# Side-chain changes in a minibinder against a Thalassospira cupin protein

The target is a cupin domain-containing protein from Thalassospira.

Target sequence: MEKPTENHPDHGKPVVDVHDGVKLLDSGVNFVGEQVSYPPGKAKIKSMLATMAPGQKTGWHKHGVPTYGYILEGQITVDYGDAGKTTYHAGEGVLEAMDYWHEGVNDGDVPARVVVVFMGAEGAENVIYKPDAPSD

Starting minibinder sequence: SEAEEYRKKIEKKLKKYTPDRQIEFAELRSNDYIEDPDNEKLKMKAIVALEVAIKLAEKNGEDPKKIKYLKAMLTKLKTGKGPAELQ

Backbone model:
Amino acid sequence: MEKPTENHPDHGKPVVDVHDGVKLLDSGVNFVGEQVSYPPGKAKIKSMLATMAPGQKTGWHKHGVPTYGYILEGQITVDYGDAGKTTYHAGEGVLEAMDYWHEGVNDGDVPARVVVVFMGAEGAENVIYKPDAPSD
Amino acid sequence: SEAEEYRKKIEKKLKKYTPDRQIEFAELRSNDYIEDPDNEKLKMKAIVALEVAIKLAEKNGEDPKKIKYLKAMLTKLKTGKGPAELQ
């Protein structure tokens, strides 16, 4: 009788696991083995939803503050120079580099959408481009 | 206008750059806007930077794939639609 008719009510309405969700990040250490640190002073958080077209690059940069990225759609490949290279896909959280120069690129064929959170402080620089980057 | 003055400034600046650096300049101005999307001045700068980079890339005979890439970014900025608005 378990089957024919009195199956779980999850057909068409699956029971999702709601007890804890999916862990996205629980670390102070990022992909390159860097321990990030909060800046001193009053908190000033900035967050945005960024879209990167296929082939679009962020430019070589680093962050003066701990920075969290969550990939909503698509993928972003991050090059950390000599420290390595890896691709983050939709559903992954990323603790970004502070003292390592890096460049993100959407090397996929669809737009990438990323929630970015700068966990900063008043006066701290969220994004620092390489000194030789073409300035405005 | 402010846009025309900016265009003259960056046309002069970017002519001194290598082709790859011209493209990088336009990418960075686009990123500035992405990071502050309510800023109409940054939007104008991104659009103008892309337009100048495209013009120079065409003049220099750059790889057609690079030109197509720049044009796709420009089109997206000019439509005024981010991914959330396309839903």

None of these binders has been made or assayed, and all structures and binding effects are predictions.

1. The starting sequence serves as the first working design. The change p.Met73Thr replaces a methionine in binder helix 4 that rests against target Gln56. This design underperforms by a wide margin in silico, and the change is dropped. The binder cannot be placed reliably on the target, so its new contacts are unknown. The short, branched threonine may fail to reach Gln56, or may support the helix less well.

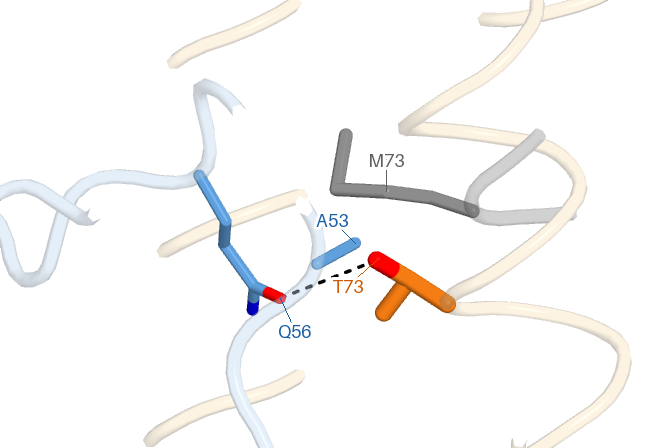
The change p.Met73Thr near target Ala53 and Gln56, with the old side chain in gray, the new one in orange and target residues in blue. Only one of the repeated predictions is pictured each time, with dashes for its possible hydrogen bonds; the text counts only contacts that most of the models share.

2. The change p.Lys9Gln removes the charge from a helix 1 residue that only grazes target Asp136. Predicted binding is essentially unchanged, and the working design keeps its lysine. Gln9 makes no lasting contact with the target, which suggests that this position contributes little to the interface.

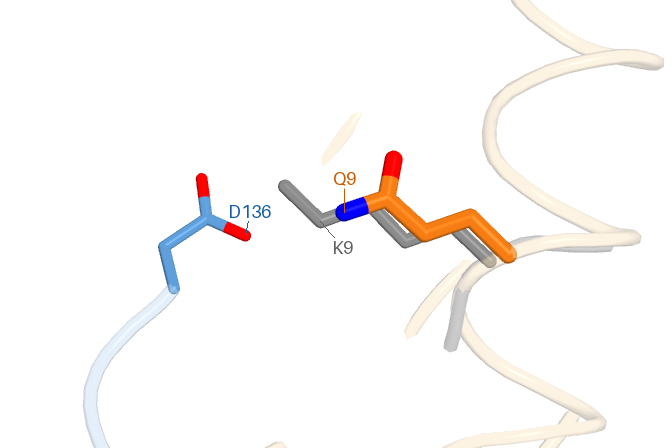
The change p.Lys9Gln beside target Asp136.

3. In helix 2, p.Glu35Tyr replaces a glutamate that lies against target Met48 and forms a backbone hydrogen bond to target Lys46. The change is predicted to strengthen binding greatly and enters the working design. Tyr35 keeps the backbone bond and packs against target Val116, Phe118 and Val127. Binder Leu28 and Asp32 also gain hydrogen bonds to target Tyr129, and binder Asp36 gains a salt bridge to target Lys46. An aromatic ring probably suits this nonpolar strand surface better than a carboxylate, which is costly to remove from water.

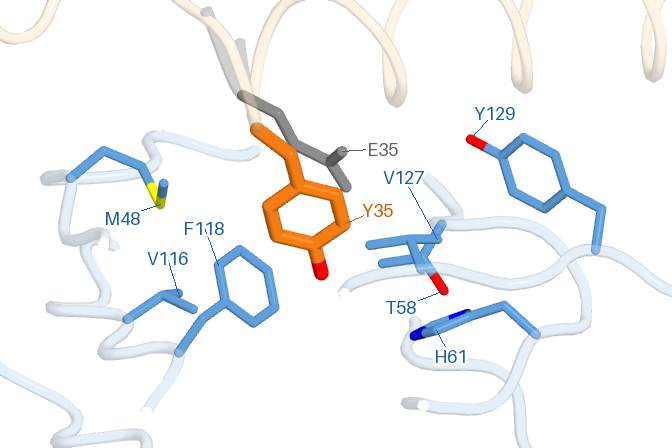
The change p.Glu35Tyr among target Met48, Val116, Phe118, Val127 and Tyr129.

4. The change p.Leu28Phe enlarges a helix 2 residue that touches target Gly59, Tyr129 and Pro134 and bonds to Tyr129 through its backbone. The design comes out behind in the prediction and is set aside. Phe28 retains the packing and adds target Ala133, but its backbone bond disappears, as does the contact of binder Tyr17 with target Pro134. The larger ring may push neighboring parts of the interface out of position.

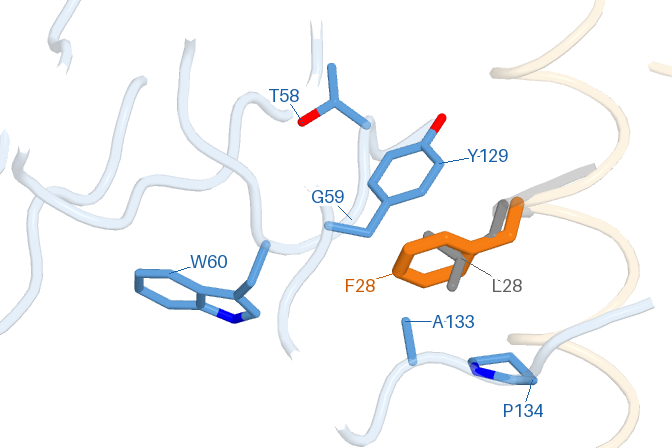
The change p.Leu28Phe with target Gly59, Tyr129, Ala133 and Pro134.

5. The change p.Arg21Glu reverses a charge in helix 2, where the arginine donates a hydrogen bond to the backbone of target Asp132 and leans on target Pro134. It is computed to be unfavorable, so Arg21 stays. Glu21 still meets Pro134 but lacks the hydrogen bond. That loss is a likely cause, and a negative charge may also be unwelcome beside this acidic target loop.

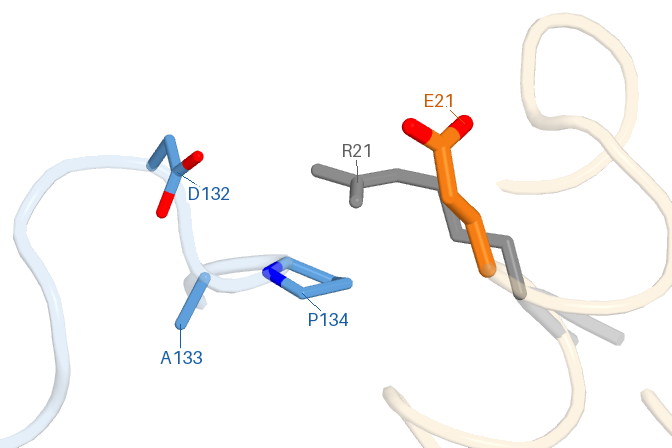
The change p.Arg21Glu next to target Asp132, Ala133 and Pro134.

6. This design combines p.Glu24Trp, p.Ile34Val and p.Met73Phe, at positions that contact target Pro134, Ala50 and Gln56, respectively. It falls far behind in the prediction, and none of the changes is kept. No dependable model of the complex emerges. The two large rings might crowd the interface while valine offers less packing, but their separate effects cannot be judged.

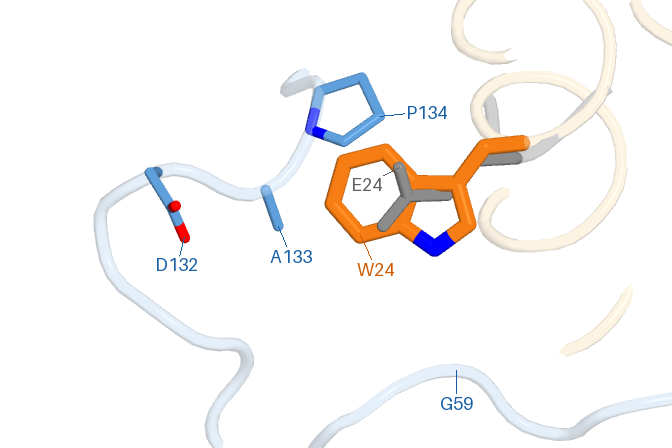
The change p.Glu24Trp, superimposed on the working design's pose, with target Gly59, Asp132, Ala133 and Pro134.

7. In helix 4, p.Tyr69Thr shrinks a residue that covers target Gly55 and Gln56 and hydrogen bonds to the backbone of target Lys57. The design outperforms the working design in silico and takes its place. Thr69 preserves the packing and bonds instead to the backbone of target Pro54. A hydroxyl on a short side chain may fit this loop more comfortably. The predicted gain comes even though binder Glu27 now lies near the like charge of target Glu103.

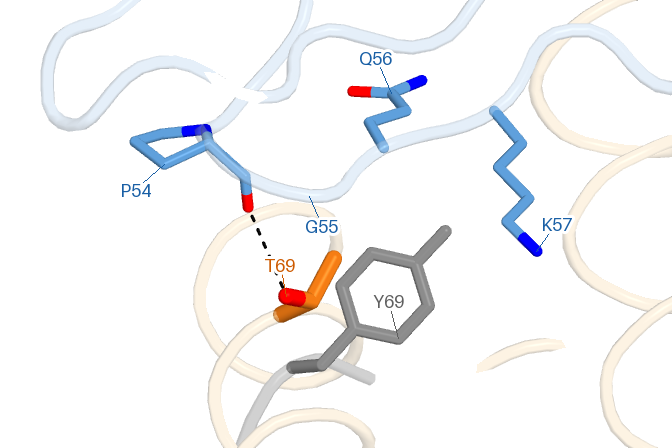
The change p.Tyr69Thr along target Pro54, Gly55, Gln56 and Lys57.

8. Helix 2 receives p.Glu27His, p.Asn31Phe and p.Tyr35Met together. Glu27 touches target Lys57 and sits near target Glu103, Asn31 hydrogen bonds to target Tyr129 and the backbone of target Thr58, and Tyr35 covers the nonpolar strand surface. The combination is computed to be favorable, and all three changes join Thr69 in the working design. His27 contacts target Gln56 and Lys57 and bonds to the latter's backbone. Phe31 lies against target Thr58, His61 and Tyr129, while Met35 meets target Met48, Phe118 and Val127 and retains the backbone bond to Lys46. Relief of charge repulsion and broader nonpolar packing are plausible reasons, although no single change can be credited.

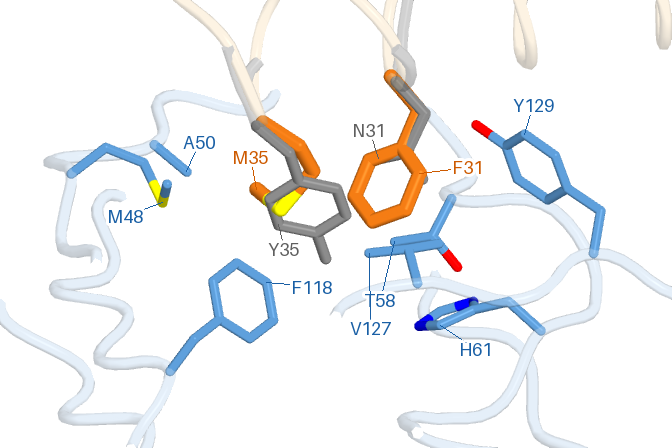
The changes p.Tyr35Met and p.Asn31Phe with target Met48, Thr58, His61, Phe118, Val127 and Tyr129.

9. The changes p.Lys9Glu, p.Phe25Ile and p.Arg29Pro all lie near the target's C-terminal tail. Lys9 brushes target Asp136, Phe25 spans target Pro134 to Asp136, and Arg29 bonds to the Pro134 backbone while touching Asp136. Together the changes are predicted to weaken binding severely, and they are discarded. The binder's position on the target becomes uncertain. Proline lacks the amide hydrogen that a helix needs and may disrupt helix 2, though the other changes could also contribute.

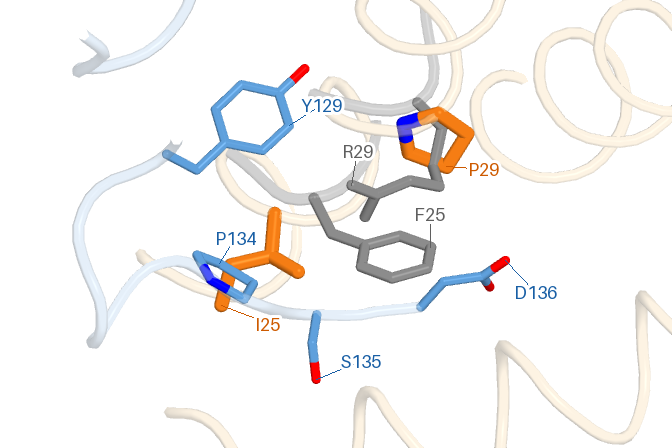
The changes p.Phe25Ile and p.Arg29Pro, overlaid on the working design's pose, with target Tyr129, Pro134, Ser135 and Asp136.

10. With p.Arg21Ile, a nonpolar residue replaces the arginine that contacts target Pro134 and bonds to the backbone of target Asp132. The design underperforms in silico and is not adopted. Ile21 keeps only the Pro134 contact, and binder Leu28 and Arg29 lose their hydrogen bonds to target Tyr129 and Pro134, respectively. Since both glutamate and isoleucine fall short here, the missing hydrogen bond donor seems a better explanation than repulsion alone.

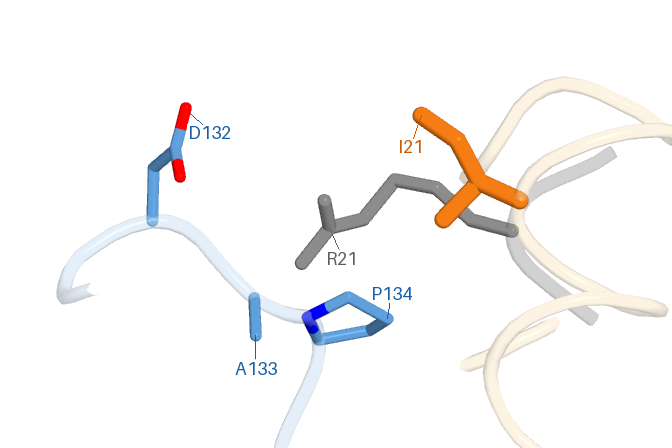
The change p.Arg21Ile beside target Asp132, Ala133 and Pro134.

11. The change p.Pro83Ala alters a binder loop residue in marginal contact with target Pro111. The design comes out about level in the prediction, and Pro83 is retained. Ala83 has no persistent partner on the target, so this position appears peripheral.

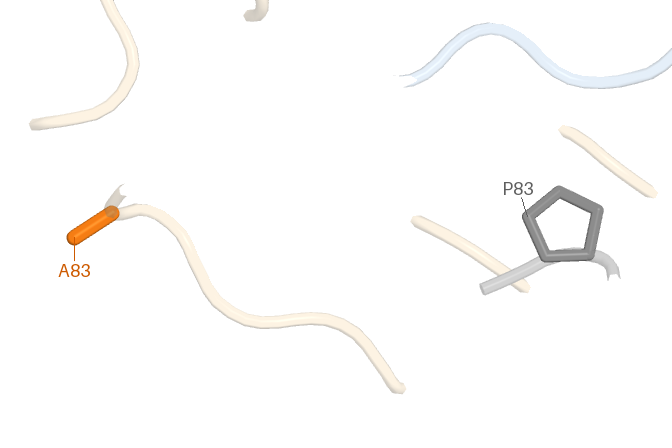
The change p.Pro83Ala, with the earlier binder superimposed on the new pose and no target residue near enough to show.

12. This design carries p.Arg21Leu, p.Phe25Tyr and p.Met35Trp. Arg21 and Phe25 hold the target's tail, and Met35 rests on target Met48, Phe118 and Val127. The computed effect is roughly neutral, leaving the working design as it is. Leu21 loses the bond to target Asp132, Tyr25 gains one to target Asp136, and Trp35 bonds to target Tyr129 while contacting target His61, Val116, Phe118 and Val127. Binder Phe31 trades target His61 and Tyr129 for Met52, Gln56 and Lys57. Gains may offset losses, so none of these changes is necessarily neutral alone.

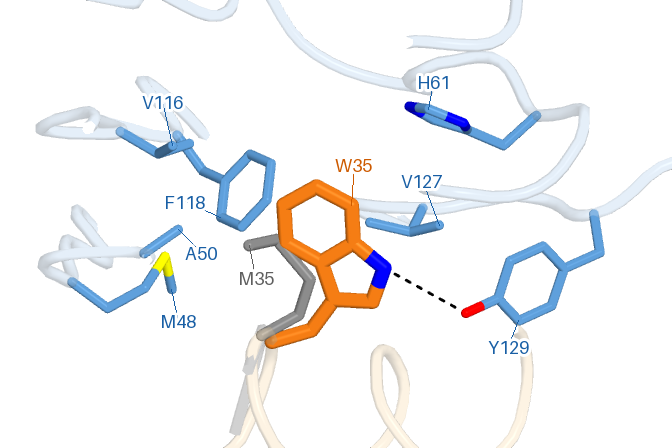
The change p.Met35Trp among target Met48, His61, Val116, Phe118, Val127 and Tyr129.

13. The changes p.Tyr17Asn, p.Arg29Asn and p.Lys76His are made together. Tyr17, in a binder loop, lies on target Pro134, Arg29 bonds to that proline's backbone, and Lys76 in helix 4 bonds to the backbone of target Thr51. The set is predicted to weaken binding and is left out. Asn17 has no stable target contact, while Asn29 and His76 only skim target Asp136 and Thr51, respectively. All three replacements are shorter and may lack the necessary reach, but the share of each is unknown.

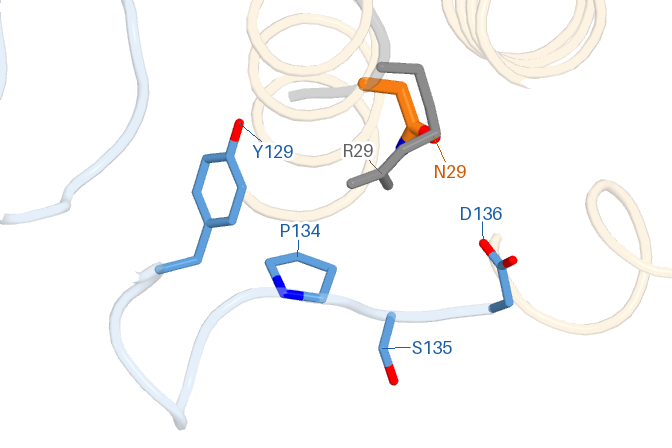
The change p.Arg29Asn near target Tyr129, Pro134, Ser135 and Asp136.

14. The single change p.Arg29His replaces the arginine that touches target Asp136 and bonds to the backbone of target Pro134. It comes out behind in the prediction, so Arg29 remains. His29 hydrogen bonds to Asp136 instead, binder Phe25 loses contact with that aspartate, and binder Leu28 loses its bond to target Tyr129. Arginine's long reach to the backbone probably helps position the tail, consistent with the results of the designs containing Pro29 or Asn29.

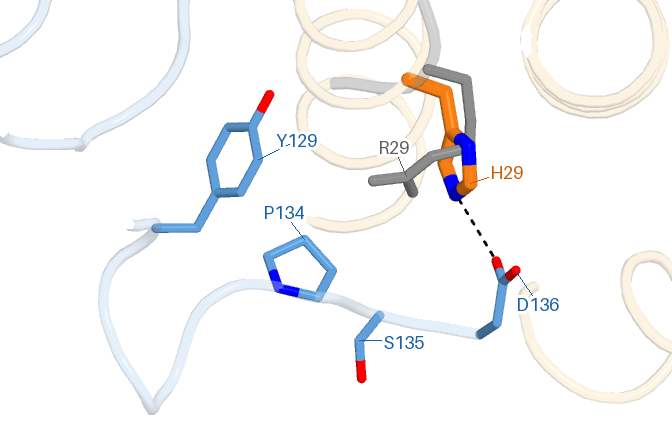
The change p.Arg29His with target Tyr129, Pro134, Ser135 and Asp136.

15. In helix 2, p.Asp32Met replaces an aspartate that both touches and hydrogen bonds to target Tyr129. The change is computed to be unfavorable and is not carried forward. Met32 keeps the packing without the bond, and the binder shifts on the target. Binder Lys13 and Arg21 form new salt bridges to the tail, while binder Tyr6 loses target Asp136. The aspartate's directional bond may help align the two proteins in a way that methionine cannot.

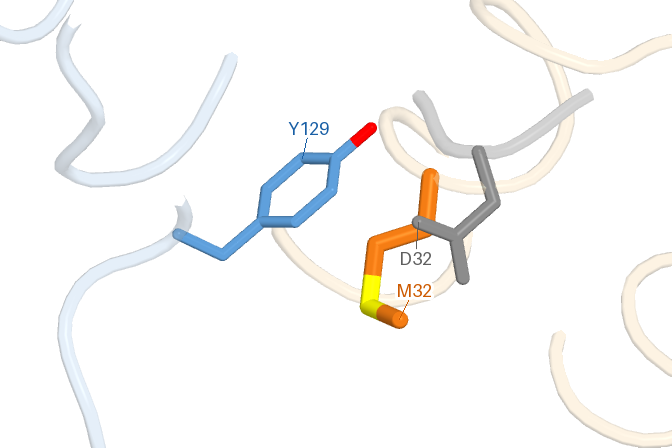
The change p.Asp32Met beside target Tyr129.

16. This design combines p.Arg29Leu, p.Asp36Trp and p.Pro83Met. Arg29 engages target Pro134 and Asp136, Asp36 forms a salt bridge with target Lys46, and Pro83 scarcely reaches target Pro111. It underperforms heavily in silico, and the working design stands. No trustworthy binding arrangement is predicted. Removing polar anchors to both the tail and a strand may be responsible, although this design isolates neither.

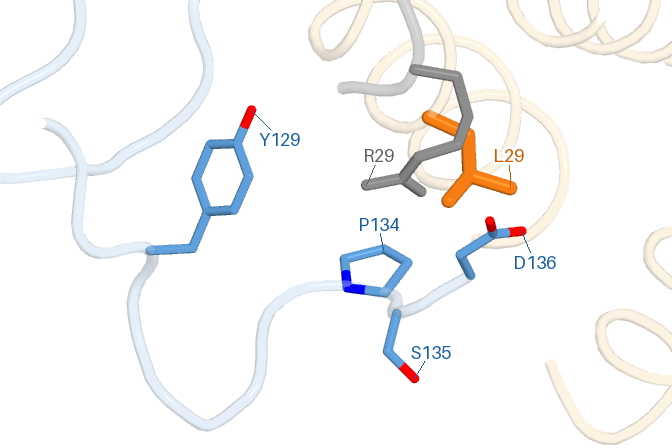
The change p.Arg29Leu, placed on the working design's pose, with target Tyr129, Pro134, Ser135 and Asp136.

Design 8 is the best of the series and comes out far ahead of the start in the prediction, with a confidently modelled interface. Relative to the starting sequence, it carries p.Glu27His, p.Asn31Phe, p.Glu35Met and p.Tyr69Thr.

Final sequence: SEAEEYRKKIEKKLKKYTPDRQIEFAHLRSFDYIMDPDNEKLKMKAIVALEVAIKLAEKNGEDPKKIKTLKAMLTKLKTGKGPAELQ

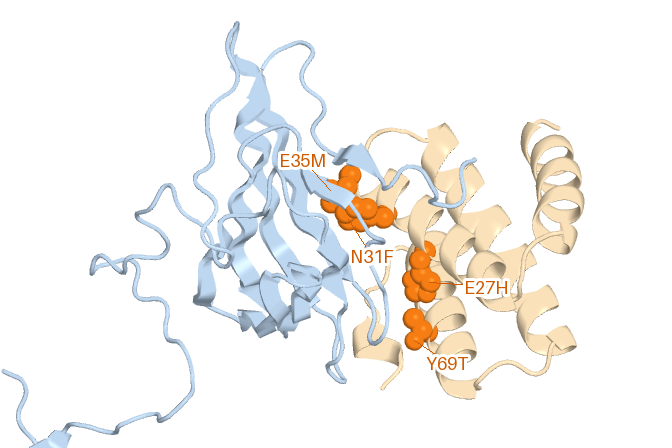
The whole final complex, with the target in pale blue, the binder in pale orange and side chains that differ from the start as orange spheres.

Against this target, the predictions favor an interface carried mainly by binder helix 2, with a large, mostly nonpolar residue at position 35 covering target Phe118 and Val127. Tyrosine there is computed to be far better than glutamate, and methionine serves well in combination with His27 and Phe31. Around target Tyr129, the predictions prefer leucine to the bulkier phenylalanine at binder position 28, and a hydrogen-bonding aspartate to methionine at 32. Nearby, binder Asp36 pairs with target Lys46, though it is never changed alone.

Along the target's acidic tail, the predictions favor arginines at binder positions 21 and 29 that reach the backbone, with binder Tyr17 and Phe25 resting against target Pro134. At the target loop from Pro54 to Gln56, they favor a small hydroxyl-bearing threonine at binder position 69 and a long, flexible methionine at 73. They argue against replacing either arginine, exchanging Met73 for threonine or putting an acid on the nonpolar strand surface, and they show little response to the single changes at peripheral binder positions 9 and 83.